Student: A tryptophan sits in a loop at this site, alongside a stretch of helix. The target is a BLUF domain-containing protein from Brevundimonas, and the binder is a nanobody.

Target sequence: MSLNLERVLYTSRARGNSDSLMMQVDILATSQRNNARDDLTGALLIHDGRFLQVLEGAAQDLDRLMTRLAGDPRHDEVVVIERKPIPTRGFSGWTMASVRVTPALEETLRATVDGAGAPQQTIERMQDAVLAQAA

Starting nanobody: EVQLVESGGGLVQPGGSLTLSCAASGFTISNYNMAWYRQAPGKKRELVAGVYGFGIELYMDSVKGRFTISRDNAKNSVYLQMNSLRAEDTAVYYCAAGVGFLDPADMDYWGQGTLVTVSS

Predicted complex (target, then binder):
């Protein structure tokens, strides 16, 4: 039981070529390994050199994650859009799902980076994309 | 109980083909990395091919162009199509599932193995 289950949505800018298959493997595999260790679940969208990421876990595990992100040379310009308590996980079973960009997600990503988006709607679209990709 | 069960191994002539299958039960493979490893007598177990949960495929150099890994999430199964088989491909082939990289240490589950013998 986690009394302090939280969810964070953040963006960052990728350093280097984020379209490289080897860069994507390094980012996603590292996230999966770290998230499995720290009991984190979530999803990641990579597009045009930017990351949009949602993570779920206990507050102290998310604190540790945010410290790791500050020291990770693969990205910078980390902006936390929202961090709040949640009653249940929305990405249970995914230590890190990769979300494929669609035209609708591209609009949502742009709006979210610009501060105009609705975090809950953005997360729901990412959840829907993950479920569609798993089917 | 989680299980990975390999099938499709056997005796084949050089230049021949085999398809290995790995059926998973007790968990859903869609969010796991799936990989085939092999171990020949007196050798270390080595990665042959893998497919990450996020879709990227990886092959060892000696099998590129000859082997193809695929996954079928609807059947909860992963396959290894082996073409143009050579004597050096003789080994026990293992299916594995995990998260992270395709290192053995990242694998949570292993199958029992299926023997592939390439001999004339």
């Amino acid at each position: 039981m986690s009394l302090n289950l939280e969810r964070v949505l953040y963006t960052s800018r990728a350093r280097g070529n984020s379209d490289s298959l080897m860069m994507q493997v390094d980012i996603l595999a590292t996230s999966q390994r770290n998230n499995a260790r720290d009991d984190l679940t979530g999803a990641l969208l990579i597009h045009d050199g930017r990351f949009l990421q949602v993570l779920e876990g206990a507050a102290q595990d998310l604190d540790r994650l945010m410290t790791r992100l500050a020291g990770d040379p693969r990205h910078d310009e980390v902006v936390v859009i929202e961090r709040k308590p949640i009653p249940t996980r929305g990405f249970s079973g995914w230590t890190m799902a990769s979300v494929r960009v669609t035209p609708a997600l591209e609009e949502t990503l742009r709006a979210t980076v610009d501060g105009a988006g609705a975090p809950q709607q953005t997360i729901e679209r990412m959840q829907d994309a993950v479920l569609a990709q798993a089917a | 109980e989680v299980q990975l069960v390999e099938s499709g191994g056997g005796l084949v002539q050089p230049g021949g083909s085999l398809t290995l299958s790995c059926a998973a039960s007790g968990f859903t493979i869609s969010n796991y990395n799936m990989a085939w490893y092999r171990q020949a007598p007196g050798k270390k177990r080595e990665l042959v091919a893998g497919v990450y949960g996020f879709g990227i495929e990886l092959y060892m150099d000696s099998v590129k162009g000859r082997f193809t890994i695929s996954r079928d999430n609807a059947k909860n199964s992963v396959y290894l199509q082996m073409n143009s088989l050579r004597a050096e491909d003789t080994a026990v082939y293992y299916c594995a599932a995990g998260v992270g990289f395709l290192d053995p240490a990242d694998m949570d589950y292993w199958g029992q193995g299926t023997l592939v013998t390439v001999s004339s």

How is each swap judged?

Tutor: Structures and outcomes alike are computed, so each verdict reflects a predicted interface rather than a laboratory measurement. Numbering is sequential along each chain and follows no antibody scheme.

Student: The binder's Asn31, in CDR1, hydrogen-bonds to the backbone of target Gly93 and rests against that tryptophan, Trp94. What does N31F do?

Tutor: It is predicted to improve binding, making this candidate the running best. Phe31 gives up the hydrogen bond and lies against both Gly93 and Trp94. A flat ring probably suits this patch of backbone and aromatic surface.

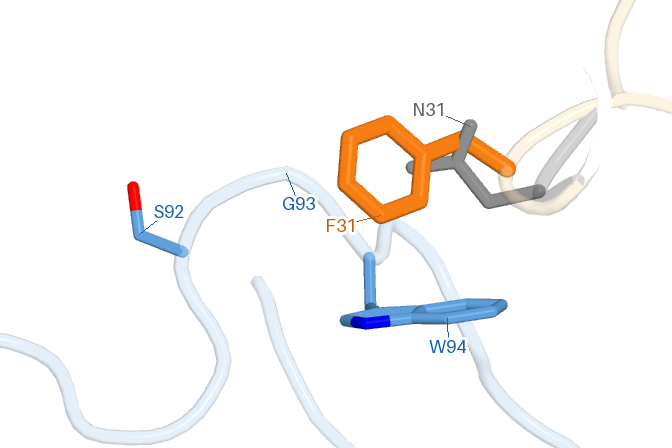
N31F beside target Ser92, Gly93 and Trp94, with the old side chain gray, the new one orange and target residues blue. In every panel, a dashed line is a polar contact in that particular model; the description keeps to bonds found in a majority of the models.

Student: What about D108K? The binder's Asp108, in CDR3, has no lasting contact with the target.

Tutor: This candidate is predicted to bind more tightly, so Lys108 joins Phe31 in the running best. The lysine makes no consistent contact either, which leaves the gain unexplained.

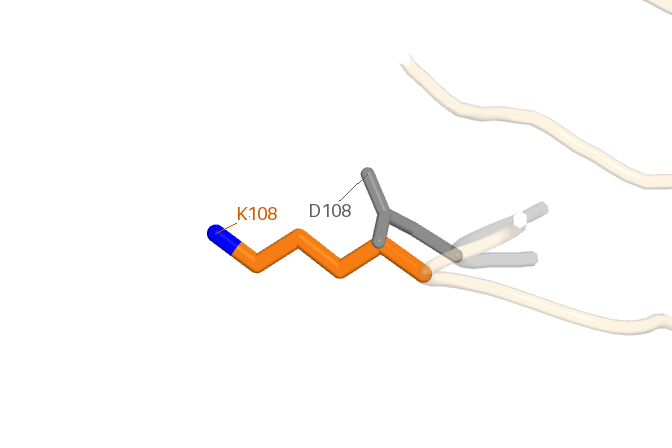
D108K, with no target residue near enough to be drawn.

Student: The binder's Phe101, also in CDR3, lies across Asp26, Ala29, Thr30 and Arg33 of the target helix. How does F101T fare?

Tutor: It is predicted to impair binding severely, and Phe101 stays. The nanobody can no longer be placed reliably on the target. Threonine is probably too small to cover that length of helix.

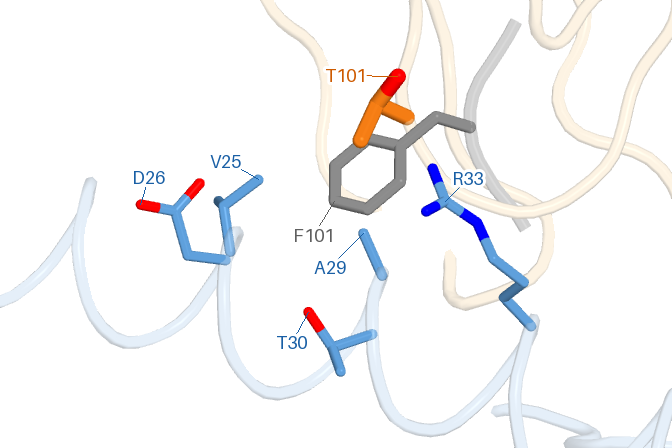
F101T with target Asp26, Ala29, Thr30 and Arg33.

Student: Next door, the binder's Gly100 hydrogen-bonds through its backbone to target Gln32. What happens with G100N?

Tutor: Much weaker binding is predicted, so the swap is dropped. No dependable arrangement of the complex emerges. There may be no room for a side chain, or the loop may need a backbone shape that glycine adopts most easily.

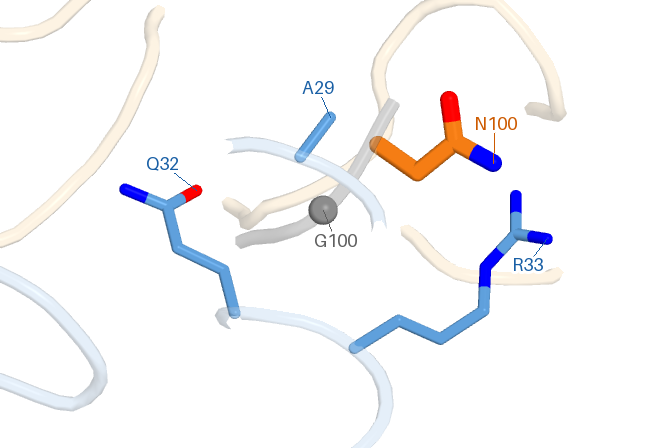
G100N laid onto the earlier design's pose, near target Ala29, Gln32 and Arg33.

Student: And G100W, putting an aromatic residue at that same backbone contact with Gln32?

Tutor: That is predicted to be very harmful too, and Gly100 remains. The binding geometry is again uncertain. With both an amide and a large ring disfavored, the likely issue is space or backbone shape more than polarity.

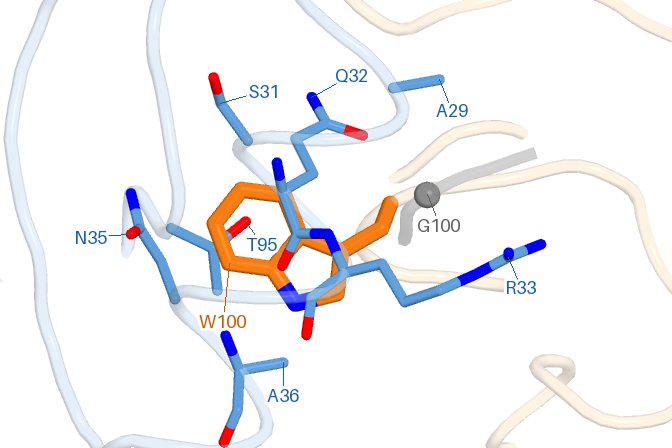
G100W overlaid on the earlier pose, with target residues including Gln32, Arg33, Ala36 and Thr95.

Student: In CDR2, the binder's Tyr52 leans on target Val25. What comes of Y52L?

Tutor: The candidate is predicted to bind far more weakly and is set aside. It has no trustworthy placement from which to read contacts. Leucine is hydrophobic, but may lack the reach and flat face of the ring.

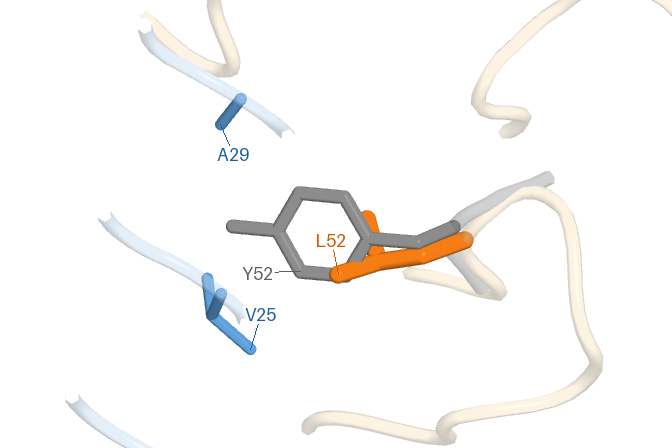
Y52L superimposed on the earlier pose, beside target Val25 and Ala29.

Student: Back at the binder's Phe101, which spans the target helix from Asp26 to Arg33, what does F101I do?

Tutor: It is predicted to impair binding greatly, leaving the running best unchanged. As with threonine, the complex is poorly defined. Hydrophobicity alone seems insufficient, since both replacements branch close to the backbone and lack a broad ring.

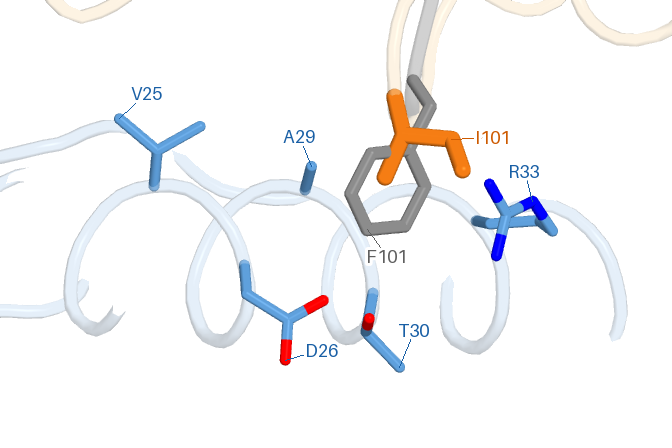
F101I with target Val25, Asp26, Ala29, Thr30 and Arg33.

Student: The binder's Phe31 covers target Gly93 and Trp94. What if F31N restores asparagine, now with Lys108 present?

Tutor: The reversal is predicted to be harmful, so Phe31 is kept. Asn31 touches both residues and regains its hydrogen bond to the Gly93 backbone. Elsewhere, binder Asn73 bonds to the backbone of target Ala134, and binder Phe54 meets target Gln32 while binder Val99 leaves it. The ring's packing appears to be worth more than these added hydrogen bonds.

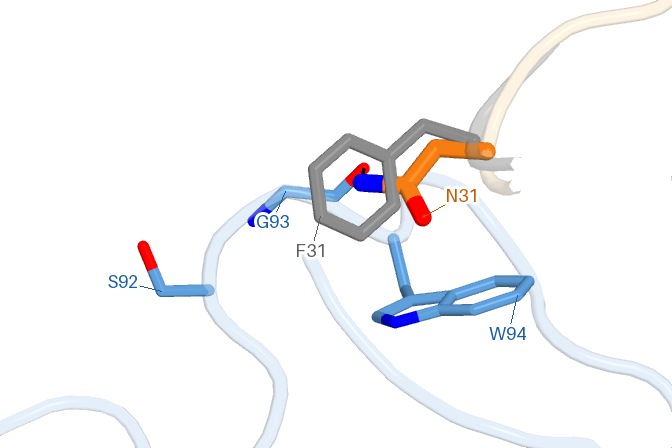
F31N next to target Ser92, Gly93 and Trp94.

Student: The binder's Asn33, in CDR1, hydrogen-bonds to target Gln32. How about N33Y?

Tutor: Binding is predicted to be far weaker, and Asn33 stays. Where the nanobody would sit becomes unclear. Tyrosine can form hydrogen bonds, but is probably too long and bulky to reproduce this one.

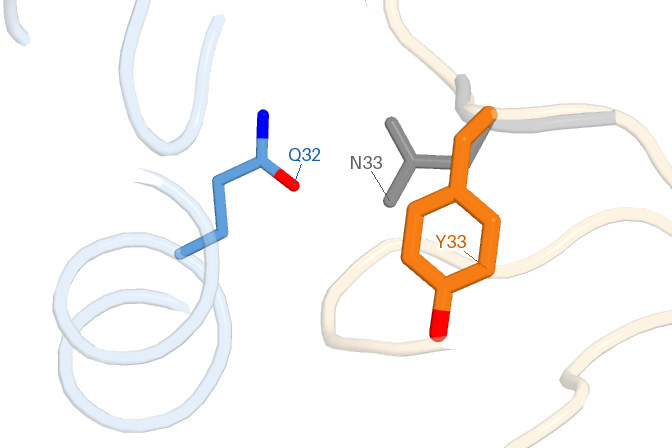
N33Y laid onto the earlier pose, beside target Gln32.

Student: In the running best, Ser30 of CDR1 touches target Ala134. What does S30V bring?

Tutor: It is predicted to be helpful and is carried forward. Val30 keeps the Ala134 contact and also reaches target Trp94. Its methyl groups plausibly suit these nonpolar neighbors better than a hydroxyl does.

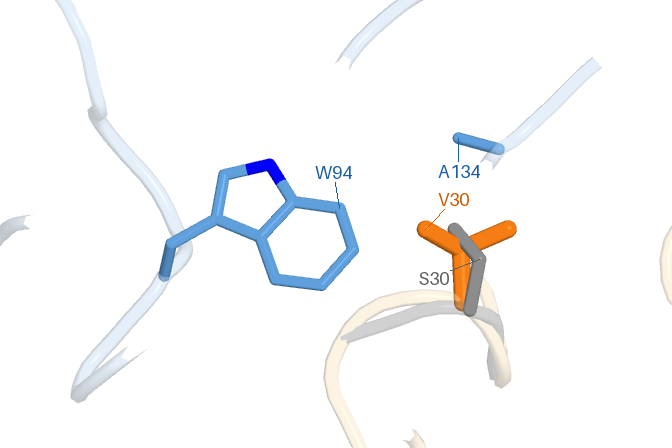
S30V with target Trp94 and Ala134.

Student: What about F31W, enlarging the binder's ring that sits on target Gly93 and Trp94?

Tutor: This candidate is predicted to bind much more weakly and is not kept. Trp31 still meets Trp94, but loses Gly93 and touches target Ala97 and Val130. The larger ring may force a less favorable fit against the loop.

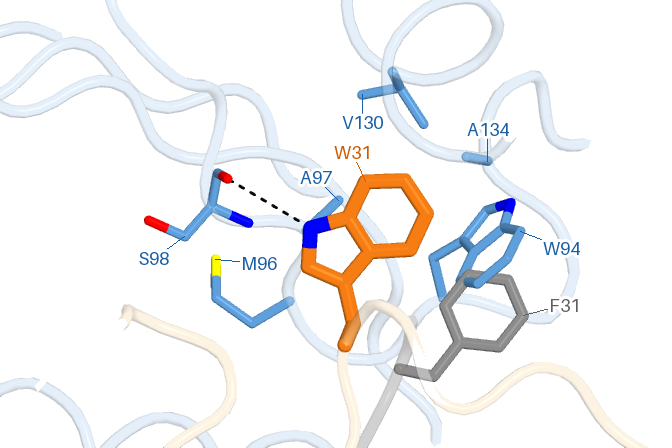
F31W with the old binder laid onto the new pose, near target residues including Trp94, Ala97 and Val130.

Student: And F31L, with an aliphatic side chain replacing the ring on Gly93 and Trp94?

Tutor: That is predicted to impair binding, so Phe31 holds its place. Leu31 touches the same target residues, and the contacts alone don't explain the difference. Taken with asparagine and tryptophan, it suggests a preference for a flat ring of moderate size.

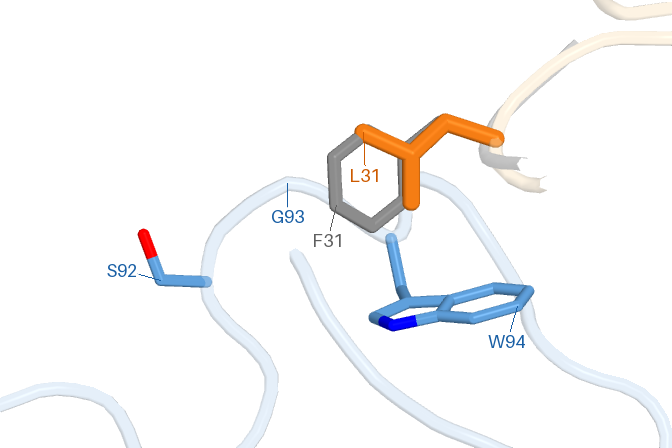
F31L beside target Ser92, Gly93 and Trp94.

Student: The binder's Asp106, in CDR3, forms a salt bridge with target Arg33. What follows from D106S?

Tutor: Weaker binding is predicted, and Asp106 is retained. Ser106 has no stable target contact, and binder Asp103 also loses its salt bridge to Arg33. Meanwhile, binder Phe54 trades target Val25 for Leu44, Ile46 and a backbone hydrogen bond to Ser98. The lost charge pairing probably outweighs those additions.

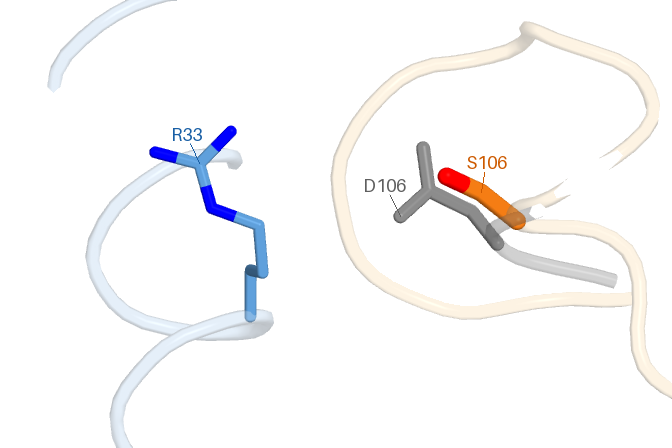
D106S with target Arg33.

Student: In the running best, Phe54 of CDR2 nestles against target Val25 and Leu28. How does F54L compare?

Tutor: It is predicted to be very harmful, so Phe54 remains. Leu54 keeps Leu28, loses Val25 and touches target Ser98, while both it and binder Gly53 make backbone hydrogen bonds to Ser98. Those bonds apparently cannot replace the ring's larger hydrophobic surface.

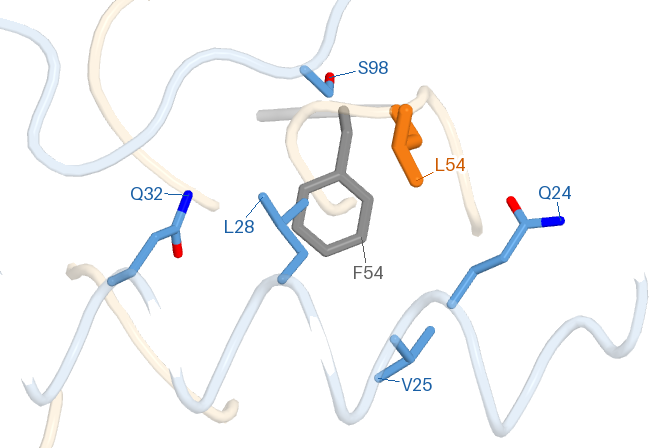
F54L among target Gln24, Val25, Leu28, Gln32 and Ser98.

Student: Y52F removes the hydroxyl from the binder's Tyr52, which rests on target Val25. What is the result?

Tutor: The candidate is predicted to bind more tightly and becomes the running best. Phe52 still contacts Val25, while binder Phe54 leaves Val25, gains target Leu44 and Ile46, and makes a backbone hydrogen bond to Ser98. Given the leucine result, position 52 seems to need its ring, with the hydroxyl perhaps a burden beside nonpolar surface. The Phe54 shift may contribute, but it also appears with D106S, so it guarantees no gain.

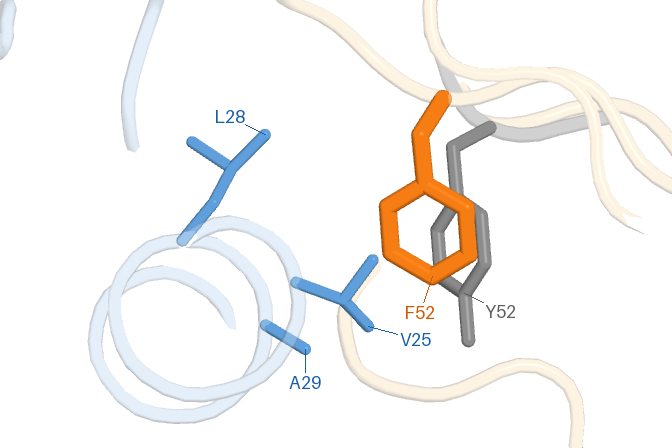
Y52F near target Val25, Leu28 and Ala29.

Student: Which design comes out best overall?

Tutor: The one combining S30V, N31F, Y52F and D108K. It is predicted to bind far more tightly than the start, and its interface is modelled with confidence.

Final nanobody: EVQLVESGGGLVQPGGSLTLSCAASGFTIVFYNMAWYRQAPGKKRELVAGVFGFGIELYMDSVKGRFTISRDNAKNSVYLQMNSLRAEDTAVYYCAAGVGFLDPADMKYWGQGTLVTVSS

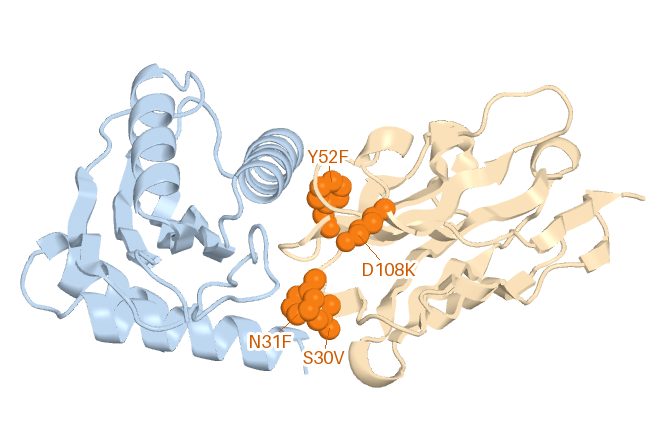
The whole final complex, with the target pale blue, the binder pale orange and side chains that differ from the start as orange spheres.

Student: So what does this target want from a binder?

Tutor: The predictions favor phenylalanine at several binder positions: 31 against target Gly93 and Trp94, 52 on Val25, 54 among Leu28, Leu44, Ile46 and Ser98, and 101 along Asp26, Ala29 and Arg33. They also favor a small hydrophobic residue at binder position 30, beside target Trp94 and Ala134. The binder's Ile56 covers target Leu21 and Val25, though no swap tests it, and its Lys108 is favored without an evident contact.

Among the polar contacts, target Gln32 pairs with the binder's compact Asn33 and the backbone of Gly100, while target Arg33 pairs with the binder's acidic Asp103 and Asp106. The predictions argue against replacing the rings with nonaromatic side chains, enlarging position 31 to tryptophan, adding bulk at 33 or 100, and removing the negative charge at 106.